# Substitutions in a minibinder against a Burkholderia phage minor head protein

Target, the phage minor head protein (possibly one domain of it): MKKPTQRQLDSQMRAYMKHRFEAYMEGVERWPYWQWICIDDGRSCELCRKRSGKVFHYSDSIWQRLPPIHSGCRCRFRQRREKDLVELGLTVSSGADFMNEDGAPR

Starting binder, 80 residues: NSPLTKRSKRENRKQMGLVLGLIGMLYPFAKDAEEPVKKLKSIKEKFEKVKTLNELDDVLEEFDNFADKVFDKIIRDVQQ

Predicted starting complex, target first:
């Protein structure tokens, strides 16, 4: 009873990312880039590992399916701005490279 | 005028509540949670006092960094 189930943790993380999305949409003029971030310890699934560290414009269709994208997904996203991309040496990717034609992750 | 809309206030407050819930999952003993709960309370107080866009961006960045540390700890410790 003290330790959360995977279902409870997944539910909490999904709600957290939903409200993060809604909050970030209010600031996209200042923070137009969102970064997919996963735990880099070799336990992430291949779908998430390919995306980890990648930056996409907030309007990219990849954000139609927010992390977590499956049970036990250890990914989140966070907002970035132009100066962050410069400082971190990041470039903007296209979500089309990470989705099938029907929007399913690949 | 305030840099925060009603929607921005509501959604950020909901995020902070969900991070508090994650702290409860991470720290089963209340005394171990005192430091991160105090830190979150400090961030919330700064958020409620924001008057400029620069102040808002600073608080949002501080919150995002803190929340990501809480998330990373839960994921590393709970899912072993």
């Amino acid at each position: 009873m003290k330790k959360p189930t995977q279902r409870q943790l997944d539910s909490q993380m999904r709600a957290y990312m939903k409200h993060r999305f809604e909050a970030y949409m209010e600031g996209v003029e200042r923070w137009p880039y969102w970064q997919w971030i996963c735990i880099d310890d070799g336990r992430s699934c291949e779908l998430c590992r390919k995306r980890s560290g990648k930056v996409f414009h907030y309007s990219d269709s990849i954000w139609q399916r927010l992390p977590p994208i499956h049970s036990g997904c250890r990914c989140r996203f966070r907002q970035r701005r132009e100066k962050d991309l410069v400082e971190l040496g990041l470039t903007v990717s296209s979500g089309a490279d990470f989705m099938n034609e029907d929007g399913a992750p690949r | 005028n305030s840099p925060l809309t009603k929607r921005s206030k509501r959604e950020n407050r909901k995020q902070m509540g969900l991070v508090l819930g994650l702290i409860g999952m991470l720290y089963p003993f209340a005394k171990d949670a005192e430091e991160p709960v105090k830190k979150l309370k400090s961030i919330k107080e700064k958020f409620e006092k924001v008057k400029t866009l620069n102040e808002l961006d600073d608080v949002l960045e501080e919150f995002d960094n803190f929340a990501d540390k809480v998330f990373d700890k839960i994921i590393r410790d709970v899912q072993q």

The site spanned a target helix bearing Tyr16, Ala23 and Glu26, and a basic patch including Arg76, Arg78 and Arg81. Binder helix 1 lay along the former, and helix 3 crossed the latter. All structures and binding effects were computed and would need experimental confirmation. Substitutions always refer to the binder.

## 1. Positions 57, 68 and 78

The first mutant combined Asp57→Val, Asp68→Arg and Val78→Asp. Asp57 had formed salt bridges with target Arg30 and Arg81, and Asp68 with target Arg76 and Arg78; Val78 had hydrogen-bonded to target Lys3 through backbone. Predicted binding came out far weaker than for the starting design. No reliable complex emerged, possibly because Arg68 faced like charges.

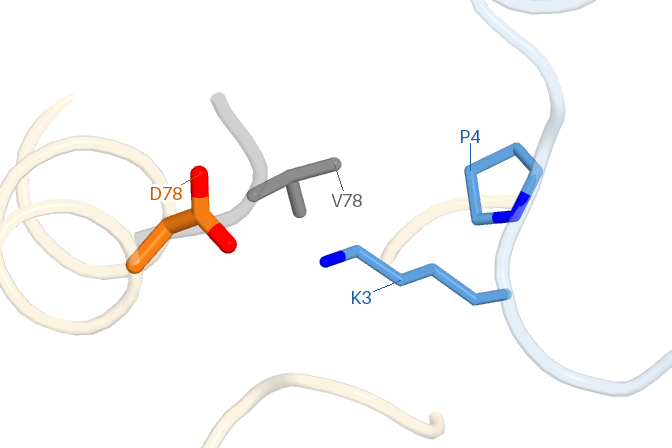
Val78→Asp overlaid on the earlier pose near target Lys3 and Pro4, with the old side chain gray, the new orange and the target blue. In every panel, a dashed line is a polar contact in that particular model; the text follows the consensus of the predictions, so the two can differ.

## 2. Positions 11, 18, 56 and 60

Glu11→Gln and Leu18→Tyr changed residues touching target His19, while Leu56→Pro and Leu60→Trp changed largely unengaged ones. Relative to the running best, modelled binding deteriorated. Gln11 hydrogen-bonded to target Glu26, and Tyr18 kept only His19, losing target Tyr16. Proline may also have strained helix 3.

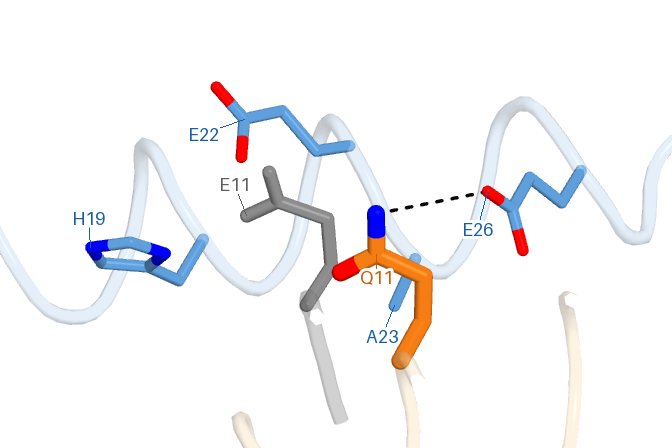
Glu11→Gln with target His19, Glu22, Ala23 and Glu26.

## 3. Positions 14, 60, 64 and 76

Lys14→Val, Leu60→Tyr, Asp64→Tyr and Arg76→Tyr came together. Lys14 had touched target His19, Asp64 target Arg20 and Tyr24, and Arg76 target Ile39. Predicted recognition was much poorer. Val14 and Tyr76 found no lasting partners, and Tyr64 merely rested against target Arg20, so several losses probably accumulated.

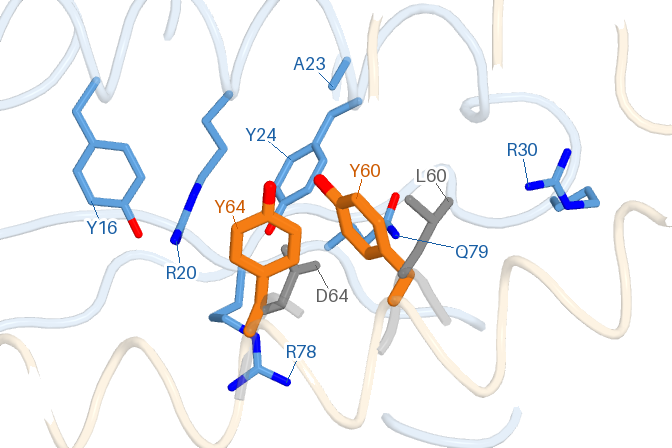
Asp64→Tyr and Leu60→Tyr with target Arg20, Ala23, Tyr24 and Gln79.

## 4. Positions 57, 65, 67 and 75

This mutant carried Asp57→Tyr, Asn65→Trp, Ala67→Phe and Ile75→Phe. Besides Asp57's salt bridges, these positions had supplied Asn65's hydrogen bond to target Arg78 and Ile75's packing against target Ile39 and Arg74. The set was predicted to hinder binding. Tyr57 reached target Ala23 and Gly27, and Phe67 target Met13 and Tyr16, but the added packing apparently did not offset the lost polar contacts.

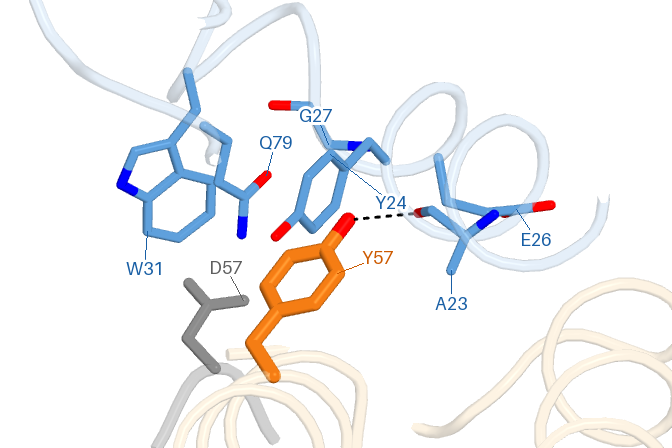
Asp57→Tyr with target Ala23, Gly27, Trp31 and Gln79, the old binder overlaid on the new pose.

## 5. Positions 56, 64 and 68

Leu56→Glu accompanied Asp64→Met and Asp68→Ser, which removed the carboxylates paired with target Arg20, Arg76 and Arg78. The modelled binder engaged the target far less tightly than the running best. Its placement was uncertain, plausibly for want of charge pairing at the basic patch.

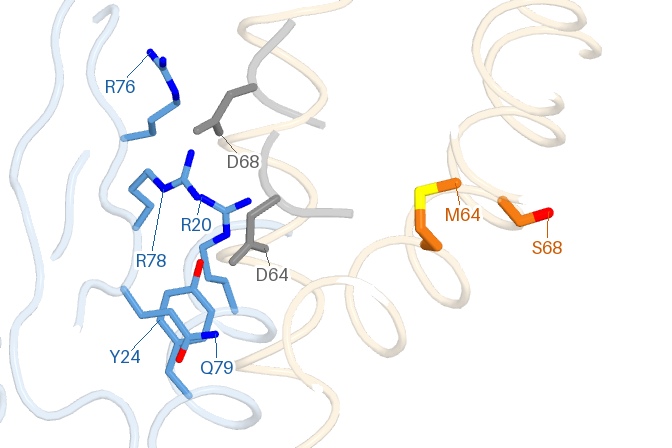
Asp64→Met and Asp68→Ser overlaid on the earlier pose near target Arg20, Tyr24, Arg76 and Arg78.

## 6. Positions 64, 68, 71 and 72

Asp64→Tyr and Asp68→Glu altered the same aspartates, alongside Phe71→Arg and Asp72→Val. Phe71 had lain against target Met13, Arg74 and Arg76, and Asp72 against target Ile39. Computed binding came out far weaker, again without a dependable pose. Glu68 preserved its charge, but Arg71 may have been repelled by the target's arginines.

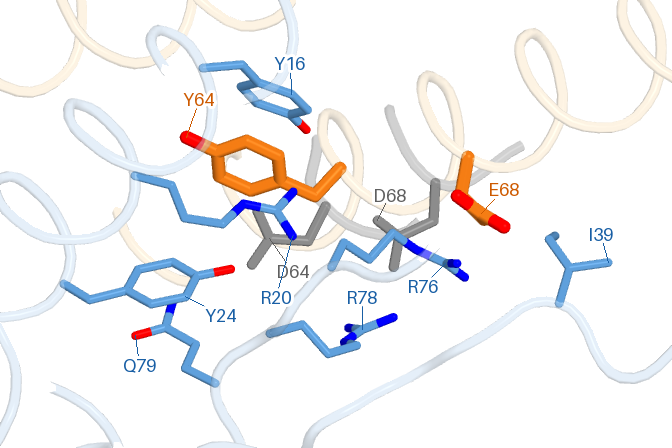
Asp64→Tyr and Asp68→Glu overlaid on the earlier pose near target Arg20, Tyr24, Arg76 and Arg78.

## 7. Positions 18, 19, 21 and 68

Leu18→Lys, Val19→Trp, Gly21→Leu and Asp68→Tyr were combined. Leu18 and Val19 had both covered target Tyr16, while Gly21 grazed target Gln12. Predicted binding deteriorated sharply. The binder shifted, Lys18 nearly disengaged, and Trp19 and Tyr68 reached target Met13. Losing Leu18's packing and Asp68's salt bridges probably outweighed these gains.

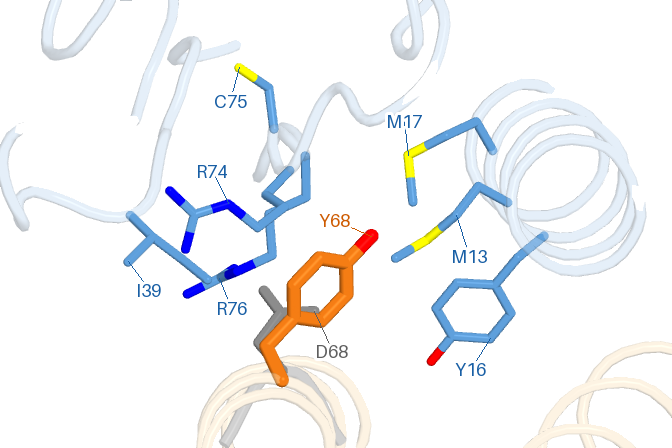
Asp68→Tyr with target Met13, Ile39 and Arg76, the old binder overlaid on the new pose.

## 8. Positions 11, 21 and 71

Glu11→Asn, Gly21→Asn and Phe71→Glu replaced, among other contacts, Glu11's hydrogen bond to target His19 and Phe71's packing against target Met13. Modelled recognition was essentially intact, and the running best stood. Glu71 hydrogen-bonded to target Tyr16 and paired with target Arg20 and Arg76, suggesting that an acid could compensate for the ring.

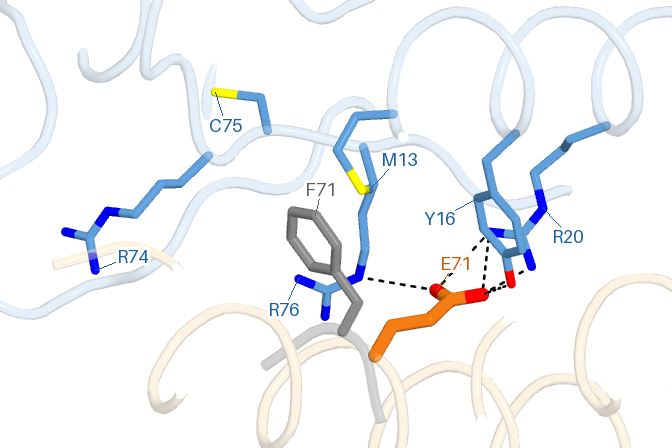
Phe71→Glu with target Met13, Tyr16, Arg20 and Arg76.

## 9. Positions 8, 11, 71 and 72

Ser8→Asn and Glu11→His changed residues by target Glu26 and His19, while Phe71→Arg and Asp72→Lys changed those by target Arg76 and Ile39. Together they greatly hindered predicted binding. The binder docked differently, with Asn8 and His11 on target Tyr16 and Lys72 unengaged. Added positive charge near the basic patch was a likely contributor.

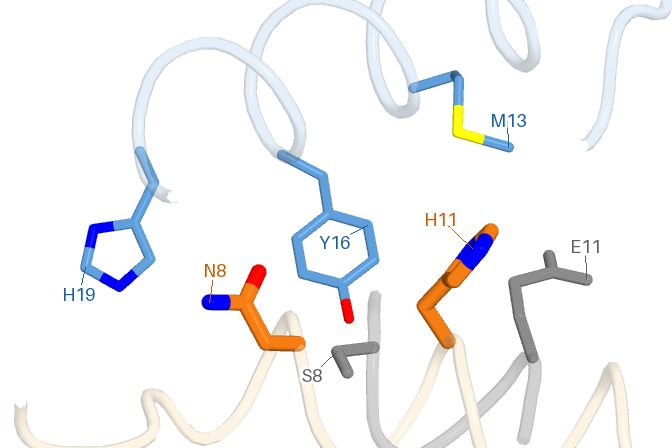
Glu11→His and Ser8→Asn with target Met13, Tyr16 and His19, the old binder overlaid on the new pose.

## 10. Positions 56, 65 and 67

Leu56→Asp, Asn65→Ser and Ala67→Val affected only one firm contact, between Asn65 and target Arg78. This binder was predicted to engage less tightly than the running best. Ser65 scarcely reached that arginine, perhaps being too short, and Val67 remained marginal.

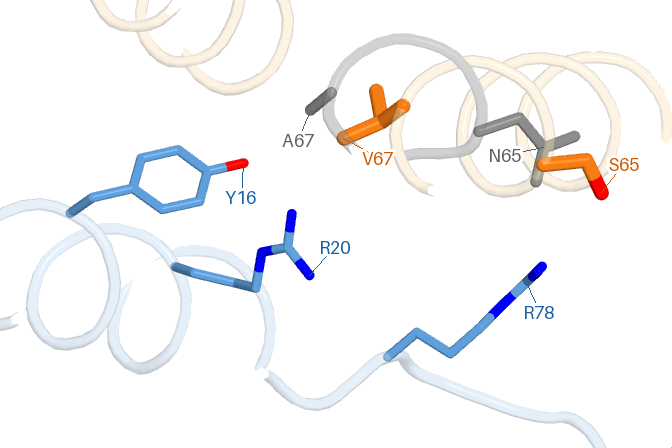
Ala67→Val and Asn65→Ser with target Tyr16, Arg20 and Arg78.

## 11. Positions 56, 57 and 79

Leu56→Val and Asp57→Met were joined by Gln79→Ile; binder Gln79 had hydrogen-bonded to target Gln6 and Arg43. Computed binding came out far weaker. Met57 retained only packing against target Trp31, and Ile79 exchanged Gln6 for target Leu9. Weakening polar contacts at both ends of helix 3 may have been responsible.

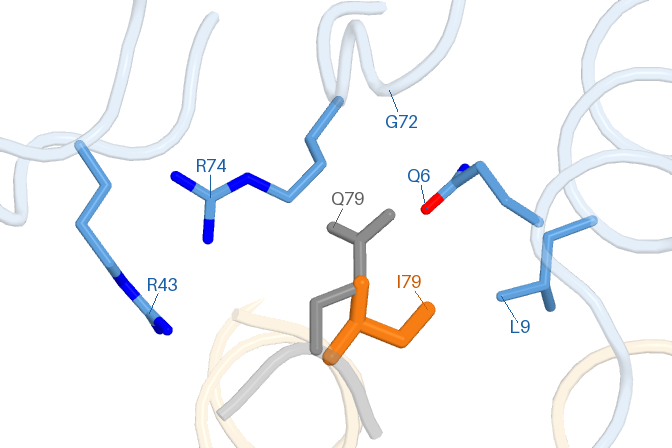
Gln79→Ile with target Gln6, Leu9, Arg43 and Arg74.

## 12. Positions 12, 44, 45 and 64

This mutant bore Asn12→Lys, Lys44→Tyr, Glu45→Lys and Asp64→Asn. Only Asp64 had held the target firmly, at Arg20 and Tyr24. Predicted binding improved, and all four substitutions were carried forward. Asn64 gave up those contacts and none of the new residues engaged firmly, although binder Gln15 gained target Tyr24 and binder Leu60 gained target Trp31. The contacts did not clearly explain the improvement.

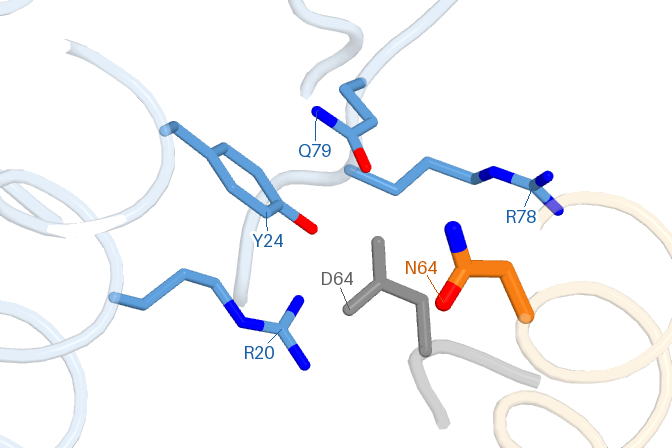
Asp64→Asn with target Arg20, Tyr24, Arg78 and Gln79.

## 13. Positions 14, 27 and 53

Lys14→Leu, Tyr27→Arg and Leu53→Val followed. In the new running best, Lys14 and Tyr27 lacked stable partners, and Leu53 touched target Arg30. Modelled recognition was better, and all three were retained. The pose shifted: Leu14 met target Ala23, Arg27 met target Met1, and Val53 kept its contact. Binder Arg7 gained hydrogen bonds to the backbone of target Met25 and Glu26, suggesting a better seated helix 1.

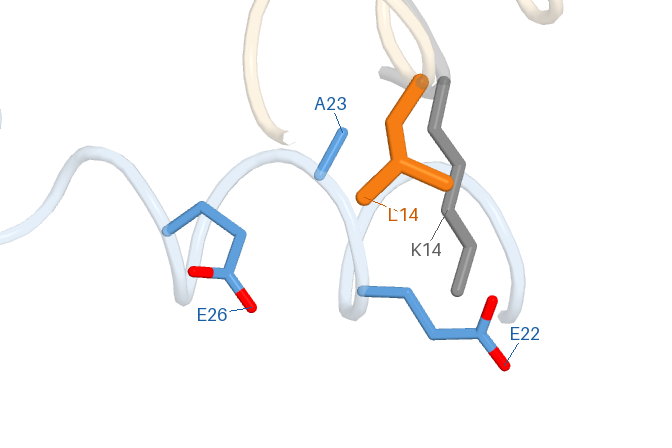
Lys14→Leu with target Glu22, Ala23 and Glu26, the old binder overlaid on the new pose.

## 14. Positions 11, 22 and 79

Glu11→Gln, Leu22→Gln and Gln79→Asn were tested next. Glu11 now paired with target Arg30, Leu22 covered target Tyr16, and Gln79 made backbone hydrogen bonds with target Pro4 and Gln6. The combination was predicted to hinder binding severely. Gln11 lost the salt bridge, Asn79 moved to target Arg43, and binder Arg7 lost its backbone bonds, so the shifted binder seemed loosened at both ends.

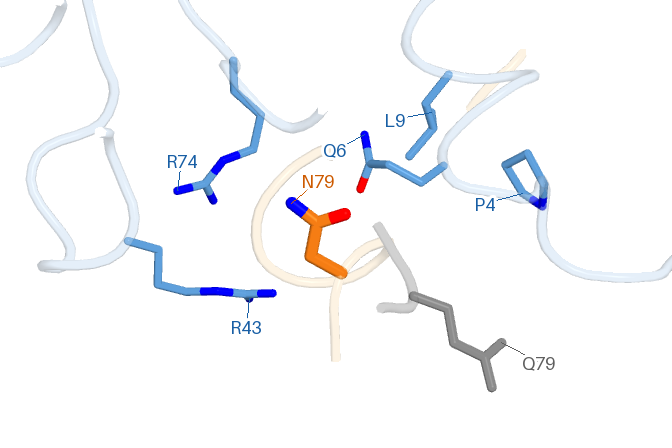
Gln79→Asn with target Pro4, Gln6 and Arg43.

## 15. Positions 29, 63 and 76

Phe29→Ile, Phe63→Pro and Arg76→Phe replaced residues lying, respectively, on target Lys3 and Pro4, near target Tyr16, and on target Ile39. The modelled binder engaged less tightly than the running best. Phe76 packed broadly, including against target Leu9 and Met13, but Ile29 largely withdrew and Pro63 may have distorted helix 3.

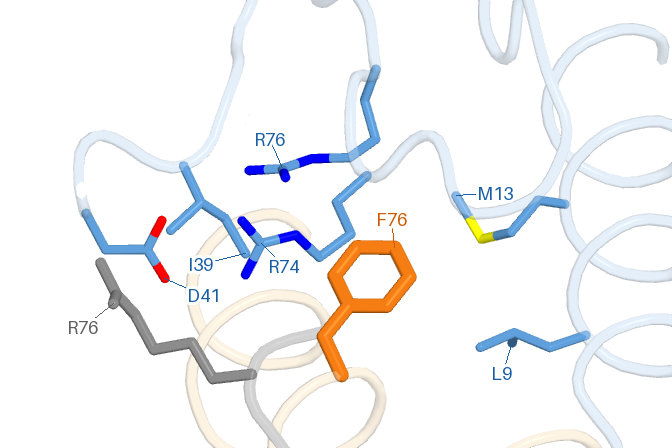
Arg76→Phe with target Leu9, Met13, Ile39 and Arg74.

## 16. Positions 7, 14 and 64

Arg7→Glu accompanied two reversions, Leu14→Lys and Asn64→Asp. Arg7 had paired with target Glu26 and Glu29, Leu14 had touched target Ala23, and Asn64 had been peripheral. Predicted binding came out far weaker. In a shifted pose, Glu7 and Lys14 disengaged, although Asp64 hydrogen-bonded to target Tyr24. Charge reversal beside the target's glutamates probably contributed.

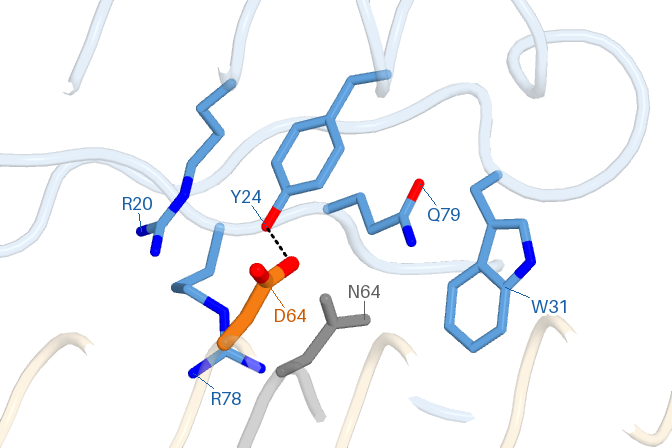
Asn64→Asp with target Arg20, Tyr24 and Arg78.

## 17. Positions 53, 57 and 76

Val53→Glu, Asp57→Val and Arg76→Glu altered Val53's contact with target Arg30, Asp57's salt bridges and Arg76's contact with target Ile39. Computed binding persisted roughly unchanged, and the running best stood. Glu53 only brushed target Arg30, Val57 packed against target Arg30, Trp31 and Arg81, and Glu76 kept Ile39. Asp57's charge thus appeared dispensable in this background.

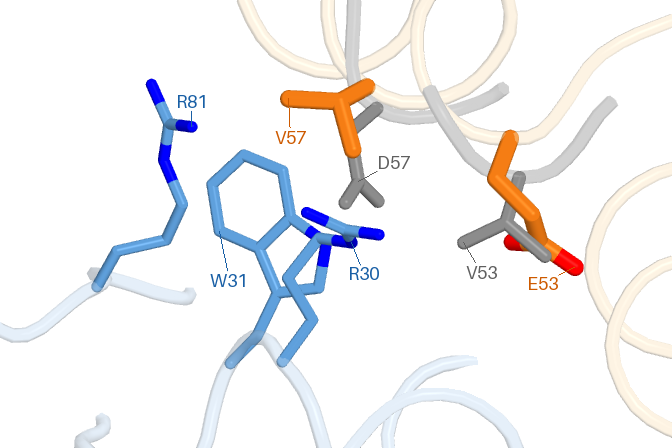
Asp57→Val and Val53→Glu with target Arg30, Trp31 and Arg81.

## The best design and the target's preferences

Mutant 13 was best overall, with a confidently modelled interface and far stronger predicted binding than the start. It carried Asn12→Lys, Lys14→Leu, Tyr27→Arg, Lys44→Tyr, Glu45→Lys, Leu53→Val and Asp64→Asn.

Final sequence: NSPLTKRSKREKRLQMGLVLGLIGMLRPFAKDAEEPVKKLKSIYKKFEKVKTVNELDDVLEEFNNFADKVFDKIIRDVQQ

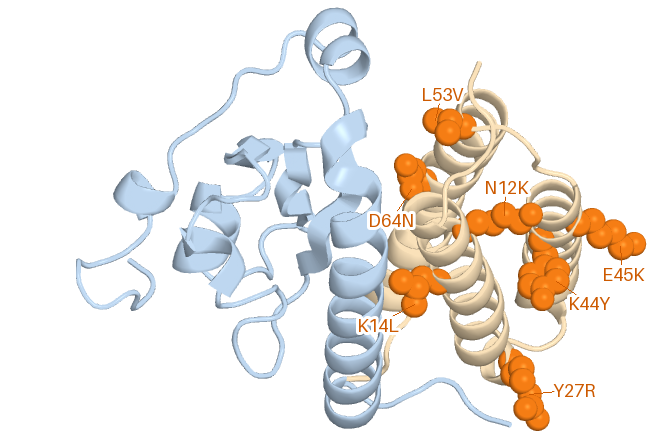
The final complex, with the target pale blue, the binder pale orange and the changed side chains as orange spheres.

No substitution was tested alone, so individual preferences remained inferences. On helix 1, the predictions favored Arg7 and Arg10 facing the target's acidic patch at Glu26, and Glu11 facing target Arg30. They also favored nonpolar packing by Leu14 on target Ala23, Leu18 and Leu22 on target Tyr16, and Phe29 on target Pro4.

On helix 3, they favored acids and amides toward the target's arginines: Glu61, Asn65 and especially Asp68, whose every replacement accompanied a large predicted loss. Position 57 accepted aspartate or, in one background, valine; position 71 accepted phenylalanine or glutamate. Asparagine was preferred to bulky residues at 64, and glutamine was favored at 79.

The predictions argued against positive charge at binder positions 68, 71 and 72, an acid at 7, proline within helix 3, and trading several polar contacts for bulky aromatic packing.